Q: The target is the Tol-pal system-associated acyl-CoA thioesterase from Alphaproteobacteria: MSDGVHRLPVRVYYEDTDAAGIVYHTAYLRFAERGRTEFLRVCGFDHRSLCAQAGGNFVVRNMEIDFASAAHLDDELVVETRIVSVAGASARMEQVVKRDDERIAGLDVRLAFLTPLGRPARLPAEVRQVFLEQAFLEQQ

The starting minibinder is: MENYDIVEFVAKNGGTITLRKDKDEEYFKKLVEDFIDLFKEYGVPSEIIFKDKNGDFVDEAPLEVDEEHKKNQPDFEKLFMFEVSDDNQ

Structure prediction before any mutation:
């Protein structure tokens, strides 16, 4: 992730498509969620350890989705995930689903960090530091 | 209801999915229907809020679960984020 963008290859399977082999709009939500999870892993975090060590977890506060083109059965897609901005208790990600260089879908995702009781909490310092580093690399 | 430009699907934990009409009204309505059908099948989120182009409230509706075709009900967080209960402890 040398440019601050994580890239997750995704093969479209039957379960992702309707009877005509066209990917369901909602399947892109699952592809995007995997992309965000792998972004965290490359940054050195996973959901279980973050919950256990930092006493909280990320949730999606808001998600906006645009669909530019259709994907089909057997397509090989790439989910690109990047940090756009980081605040004290939240972060904003952009995600793009591509086939080769063609934009298939785009997502603007606002994440919040919550305590086990469901209240907003500050991002752990180590998470915030890594997210800021990734945001800087993307700007280059 | 036909005069809405923004649709928010709101989960019990306050998380939302927002769909905005871009250019094609027919496409937007189909997109909204697809998401409603998905969420009826899974029972998440719990309500739908309709807004105009300025983001002002227009209407709201509950999501009715399709009991005949109901599947496993994934947590709203599982669909959109990684707040996953660890069943593998």
């Amino acid at each position: 992730m040398s440019d601050g963008v994580h890239r997750l290859p995704v093969r479209v399977y039957y379960e992702d498509t309707d009877a005509a082999g066209i990917v369901y709009h909602t399947a892109y939500l699952r592809f995007a969620e995997r992309g965000r999870t792998e972004f965290l892993r490359v940054c050195g975090f996973d959901h279980r350890s973050l919950c256990a060590q930092a006493g909280g977890n990320f949730v999606v506060r808001n998600m906006e989705i645009d669909f530019a083109s259709a994907a089909h059965l057997d397509d090989e897609l790439v989910v690109e995930t990047r940090i756009v901005s980081v605040a004290g208790a939240s972060a904003r990600m952009e995600q793009v689903v591509k086939r080769d260089d063609e934009r298939i879908a785009g997502l603007d995702v606002r994440l919040a960090f919550l305590t086990p009781l469901g209240r907003p909490a500050r991002l752990p310092a180590e998470v915030r530091q890594v997210f800021l580093e990734q945001a800087f690399l993307e700007q280059q | 209801m036909e005069n809405y430009d923004i649709v928010e699907f709101v989960a019990k934990n306050g998380g939302t999915i927002t769909l905005r009409k871009d250019k094609d009204e027919e496409y937007f309505k189909k997109l909204v229907e697809d998401f409603i059908d998905l969420f009826k099948e899974y029972g998440v989120p719990s309500e739908i809020i309709f807004k105009d182009k300025n983001g002002d409230f227009v209407d709201e509706a509950p999501l009715e679960v399709d009991e005949e075709h109901k599947k496993n009900q994934p947590d709203f967080e599982k669909l959109f984020m990684f707040e996953v209960s660890d069943d593998n402890q």

A: All structures and binding effects here are computed predictions, not laboratory measurements.

Q: Would L31A+L79Q, in the binder's first and second helices, tighten or loosen the grip on the target?

A: The starting binder cannot be placed reliably, so the leucines' contacts are unknown. The predicted grip tightens greatly, and this becomes the working design. Ala31 sits against target His25 and Phe67. Gln79 meets target Glu33, hydrogen-bonds to Arg36 and pairs backbones with Val60. A small residue may fit better beside the rings, and a polar one among the charges, but neither earns sole credit.

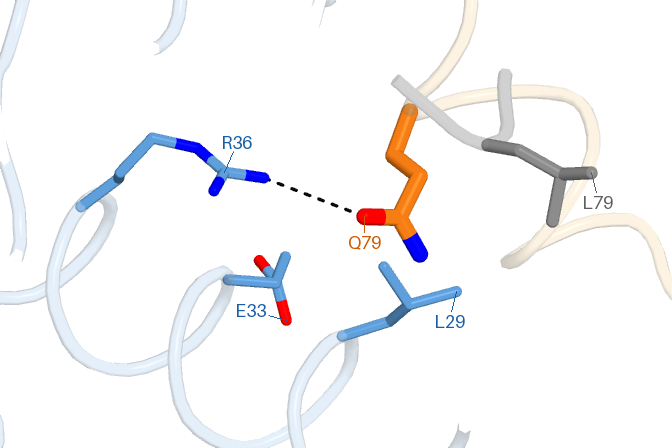
L79Q near target Leu29, Glu33 and Arg36, with the old binder overlaid on the new pose (old side chain gray, new orange, target residues blue). In every panel, a dashed line is a polar contact in that particular model; the description keeps to bonds found in a majority of the models.

Q: Binder Arg20 forms a salt bridge with target Glu64, while binder Ala31 and Phe35 cover the target's His25 and Phe67. What happens to binding in the R20Y+A31Y+F35H mutant?

A: It likely falls sharply, and no reliable pose remains. Losing the charge pair, crowding position 31 or making position 35 polar could each contribute.

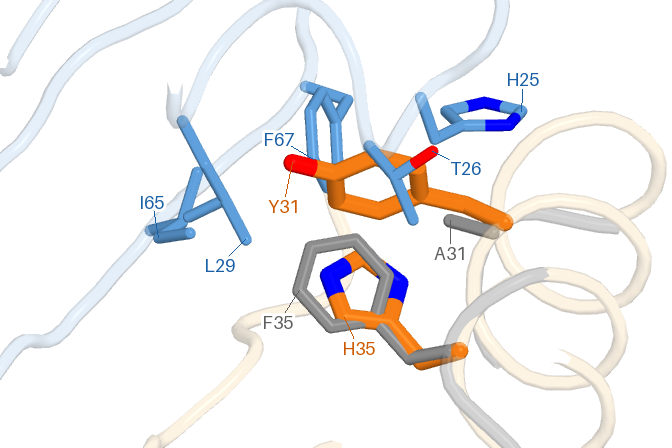
A31Y+F35H overlaid on the earlier pose, near target His25, Thr26, Leu29, Ile65 and Phe67.

Q: In the binder's loops, Phe57 has no stable contact, while Met81 lies against target Val59 and Arg61 and pairs backbones with Val60. Is F57V+M81G likely to gain or lose affinity?

A: Likely neither, so the working design stays. Val57 remains off the interface, and Gly81 only grazes target Val59. Methionine's packing appears dispensable.

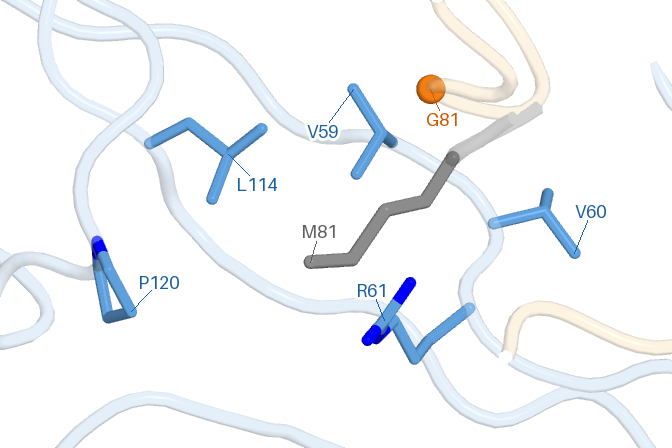
M81G near target Val59, Val60 and Arg61.

Q: Binder Glu83, in the same loop as Met81, has no lasting target contact. Does M81G+E83F reduce binding?

A: No, predicted binding increases, and both mutations are kept. Phe83 rests on target Val59 and Leu114, and Gly81 keeps the backbone bond to target Val60. Neighbors rearrange: binder Phe82 replaces Phe80 against that valine, Phe80 reaches target Arg30 and Arg36, and Gln79 loses its packing on target Glu33 and its backbone bond. Since M81G brings no gain alongside F57V, the new ring covering hydrophobic side chains is the likelier cause.

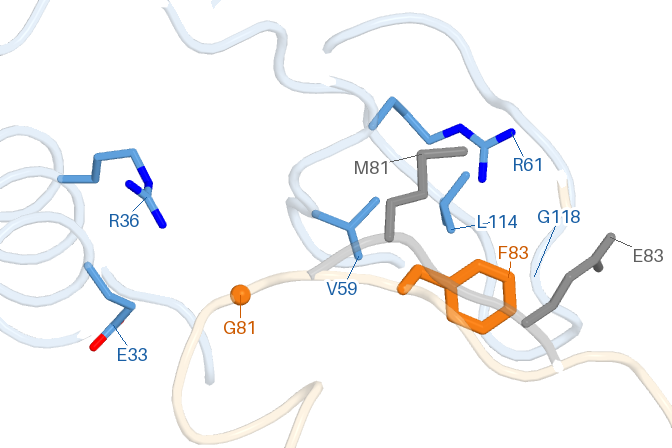
M81G+E83F near target Val59, Arg61 and Leu114, with the old binder overlaid on the new pose.

Q: Binder Thr16 hydrogen-bonds along target Arg61 to Met63, Asp22 sits by target Asp66 and Ala68, and Phe82 touches target Val60. How would binding shift with T16S+D22I+F82M?

A: It would probably not shift. Ser16 keeps the hydrogen bonds, Met82 keeps the valine contact, and Ile22 lies against both target neighbors. Removing the like-charge pairing brings no evident benefit in this combination.

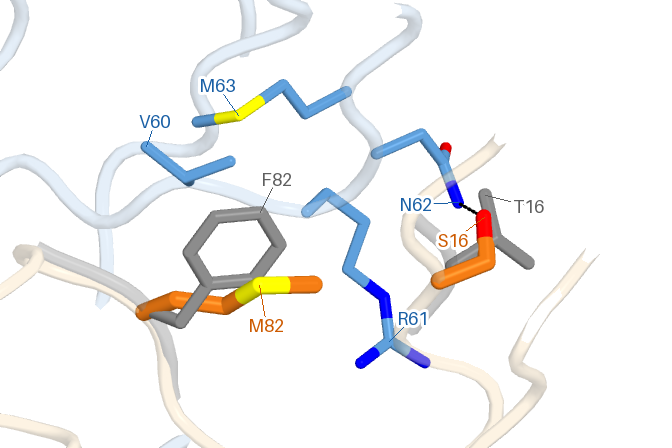
T16S+F82M near target Val60, Arg61, Asn62 and Met63.

Q: Neither Phe57 nor Asp75, in the binder's second helix, touches the target consistently. Would F57V+D75E tighten or loosen the grip?

A: Neither, likely. Both replacements also stay off the interface, which may be why they matter little.

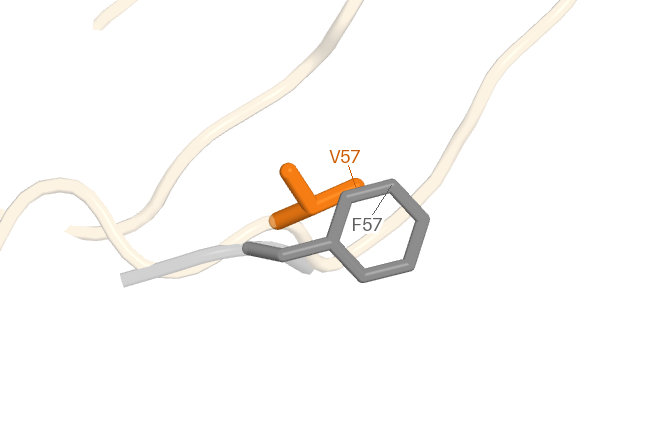
F57V, with no target residue close enough to show.

Q: In the binder's strands, Ala11 has no stable contact and Gly14 brushes target Arg61 and Asn62. What happens to binding with A11M+G14N+F57V?

A: It likely goes up, and this becomes the working design. Asn14 brushes the same residues, while Met11 and Val57 make no lasting contact, so the contacts do not explain the gain. F57V appears in earlier neutral mutants, which points tentatively to the other two mutations.

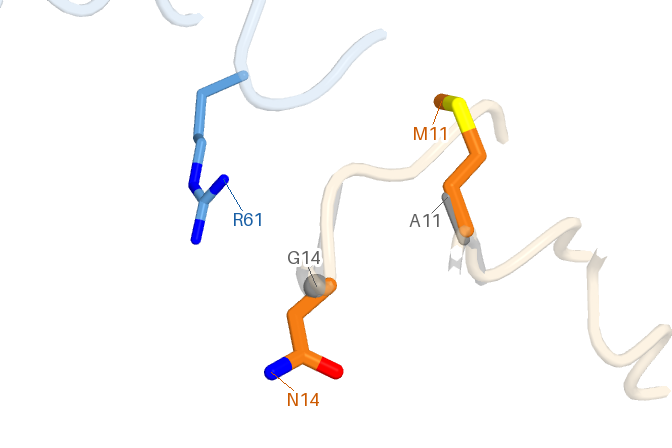
A11M+G14N, with target Arg61.

Q: Leu38, in the binder's first helix, leans on target Thr26, and the binder's terminal Gln89 grazes target Arg119. Assess whether L38H+Q89D gains or loses affinity.

A: It likely loses affinity. His38 still meets target Thr26, but Asp89 has no stable contact, and binder Tyr27 loses its backbone hydrogen bond to target His25 while gaining contact with Ala68. A polar residue at 38 may seat the helix less well, though the mutations are not separated.

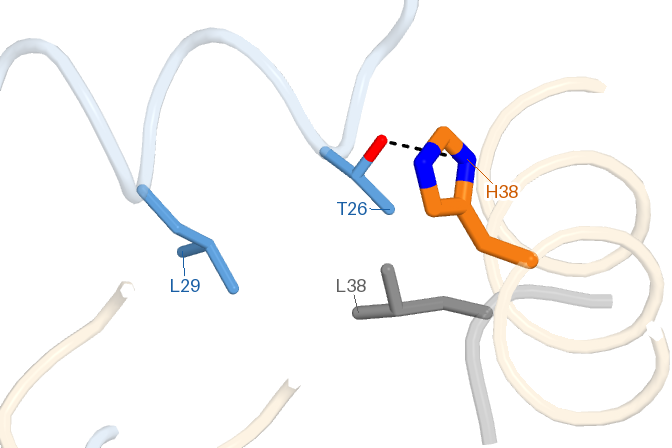
L38H near target Thr26 and Leu29.

Q: Binder Ala31 nestles against target His25 and Phe67, and Leu38 against target Thr26. Does A31V+L38F reduce binding?

A: Yes, a reduction is predicted. Both positions keep their contacts, and Phe38 adds target Leu29, but binder Tyr27 trades its backbone bond to target His25 for a different hydrogen bond. The extra bulk may nudge a closely fitted helix out of place.

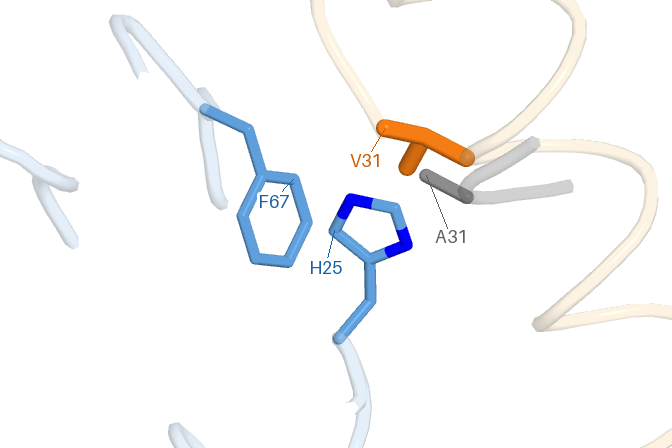
A31V near target His25 and Phe67.

Q: Binder Arg20 pairs with target Glu64, Asp22 neighbors target Asp66, and Phe35 covers target His25, Thr26, Leu29 and Phe67. How would binding shift with R20V+D22T+F35L?

A: Probably very little. Val20 exchanges the salt bridge for packing and keeps its backbone bond to target Ile65. Thr22 hydrogen-bonds to the backbone of target Phe67, while Leu35 only skims target Thr26 and Leu29. The new bond and relieved repulsion may offset the losses.

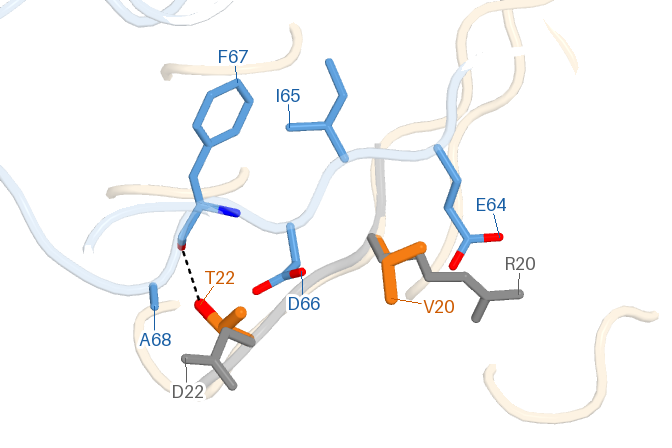
R20V+D22T beside target Glu64 through Ala68.

Q: Binder Asn14 lightly touches target Arg61 and Asn62, and Glu77, in the binder's second helix, has no regular contact. Would N14G+E77S tighten or loosen the grip?

A: Loosen it, by prediction. Gly14 touches the same residues and Ser77 stays off the interface, so contacts offer no explanation. The result fits a useful role for Asn14, though E77S could be responsible.

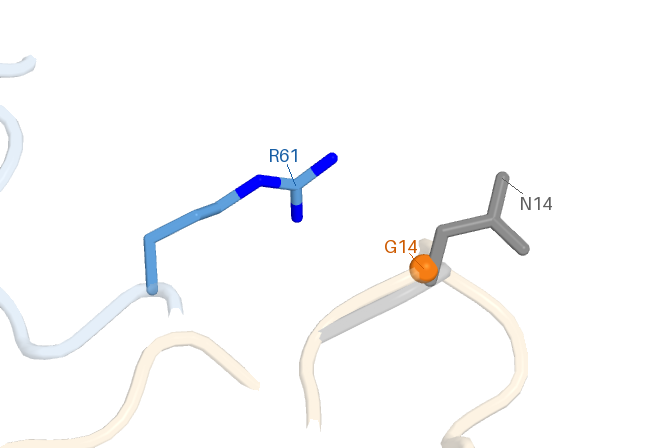
N14G near target Arg61.

Q: Binder Phe80 lies on target Leu29 and Arg30, with a backbone hydrogen bond to Arg36, and binder Gln89 skims target Arg119. What happens to binding with F80W+Q89S?

A: It likely goes down. Trp80 extends to target Thr26 but loses the Arg36 bond, while Ser89 keeps the faint contact. The larger ring may displace the end of the second helix.

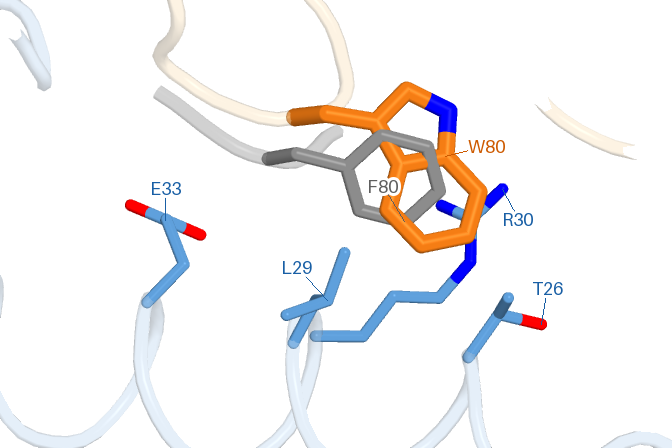
F80W near target Thr26, Leu29, Arg30 and Glu33.

Q: Binder Phe35 covers the patch around target Leu29, and binder Gly81 pairs backbones with target Val60. Is F35H+G81I likely to gain or lose affinity?

A: Likely to lose a great deal. His35 no longer reaches target Leu29. Ile81 keeps its backbone bond, but binder Phe80 releases target Arg30 and Arg36, and binder Phe82 releases target Met63. Histidine may suit the hydrophobic patch poorly, and a branched residue may distort the loop.

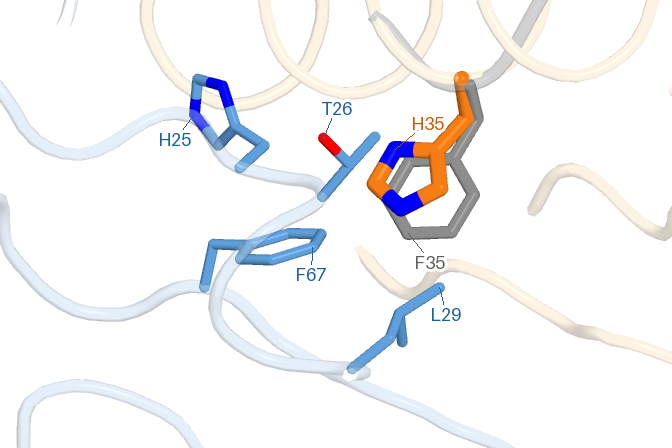
F35H near target His25, Thr26, Leu29 and Phe67.

Q: Binder Gly15 grazes target Arg61. Binder Tyr27 lies among target His25, Phe67, Ser69 and Ala70, hydrogen-bonding to His25 and the Ser69 backbone. Does G15K+Y27F reduce binding?

A: Yes, it is expected to. Phe27 keeps the packing but loses both hydrogen bonds, Lys15 presses against target Arg61, and binder Phe83 leaves target Gly118. The missing hydroxyl or a positive charge beside arginine could be responsible.

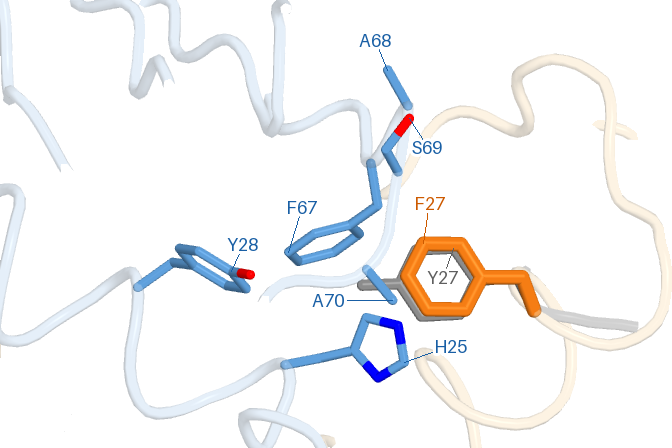
Y27F near target His25, Phe67, Ser69 and Ala70.

Q: With binder Gly15 beside target Arg61 and binder Gly81 bonded to target Val60, how would binding shift with G15S+G81A?

A: It would likely weaken. Ser15 gains packing against target Arg61 and Ala81 against target Val59, yet binder Phe80 loses its bond to target Arg36, and binder Phe83 leaves target Gly118. One or both sites may need glycine's small size or backbone freedom.

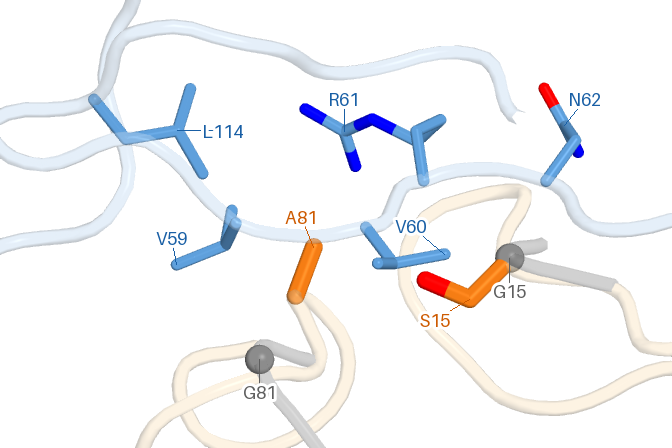
G15S+G81A near target Val59, Val60 and Arg61, with the old binder overlaid on the new pose.

Q: In the binder's second helix, His69 has no stable contact, and Gln79 now only brushes target Arg30 and Glu33. Would H69R+Q79E tighten or loosen the grip?

A: Neither, likely. Arg69 stays off the interface and Glu79 brushes the same pair, perhaps too lightly for its charge to matter.

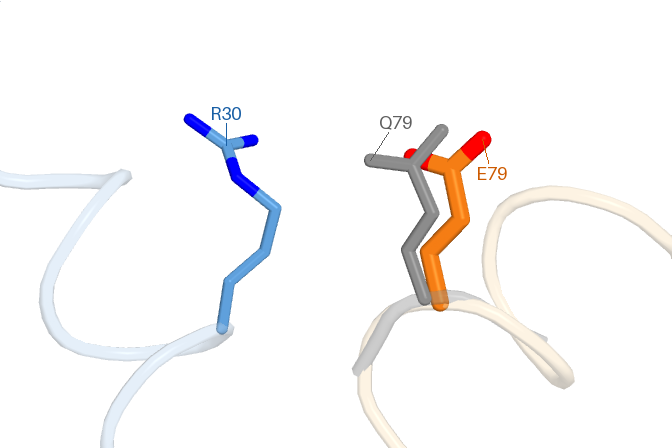
Q79E near target Arg30.

Q: Binder Asn14 skims target Arg61 and Asn62, Asp34 hydrogen-bonds to target His25, and Phe82 rests on target Val60 and Met63. What happens to binding with N14S+D34K+F82V?

A: It likely stays put. Ser14 grazes target Asn62, Lys34 loses the hydrogen bonds, and Val82 retains only target Val60. Binder Phe35 and Phe83 also shed some packing. New hydrogen bonds, from binder Gln79 to target Arg30 and binder Phe83 to target Val60, may compensate.

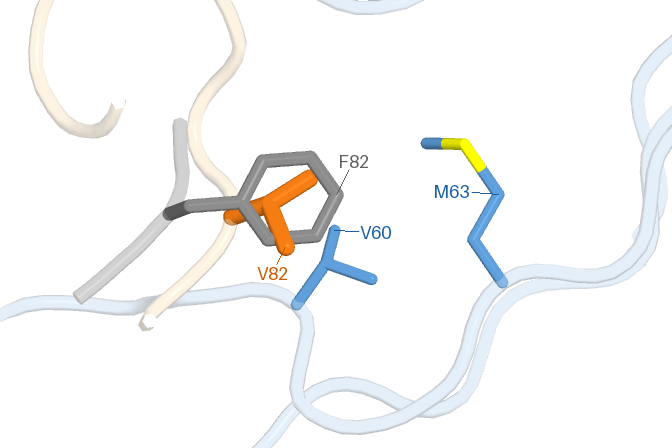
F82V near target Val60 and Met63.

Q: Which design is best overall?

A: The working design carrying A11M+G14N+L31A+F57V+L79Q+M81G+E83F, which has a confidently modelled interface and is predicted to bind far better than the start: MENYDIVEFVMKNNGTITLRKDKDEEYFKKAVEDFIDLFKEYGVPSEIIFKDKNGDVVDEAPLEVDEEHKKNQPDFEKQFGFFVSDDNQ

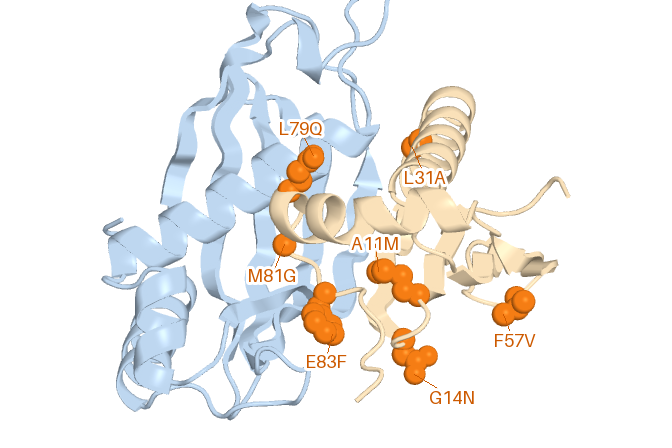
The final complex, with the target pale blue, the binder pale orange and side chains that differ from the start as orange spheres.

Q: What does this target want from a binder?

A: The predictions favor a binder strand, here through Thr16, Thr18 and Arg20, that pairs backbones with target Arg61, Met63 and Ile65. The salt bridge from position 20 appears replaceable.

They also favor a helix fitted closely over target His25, Thr26, Leu29 and Phe67, with a hydrogen-bonding tyrosine at binder position 27, a small alanine at 31, and hydrophobic residues at 35 and 38. Farther along, they favor binder Phe80 against target Leu29 and Arg30, glycine at binder position 81, a hydrophobic residue at 82, and Phe83 over target Val59 and Leu114.

Changes to avoid, each seen only alongside other mutations, are extra bulk at binder positions 31, 38 or 80, histidine at 35 or 38, loss of the Tyr27 hydroxyl, and replacement of Gly15 or Gly81 in the final design. Added contact at one position often comes with a lost hydrogen bond nearby.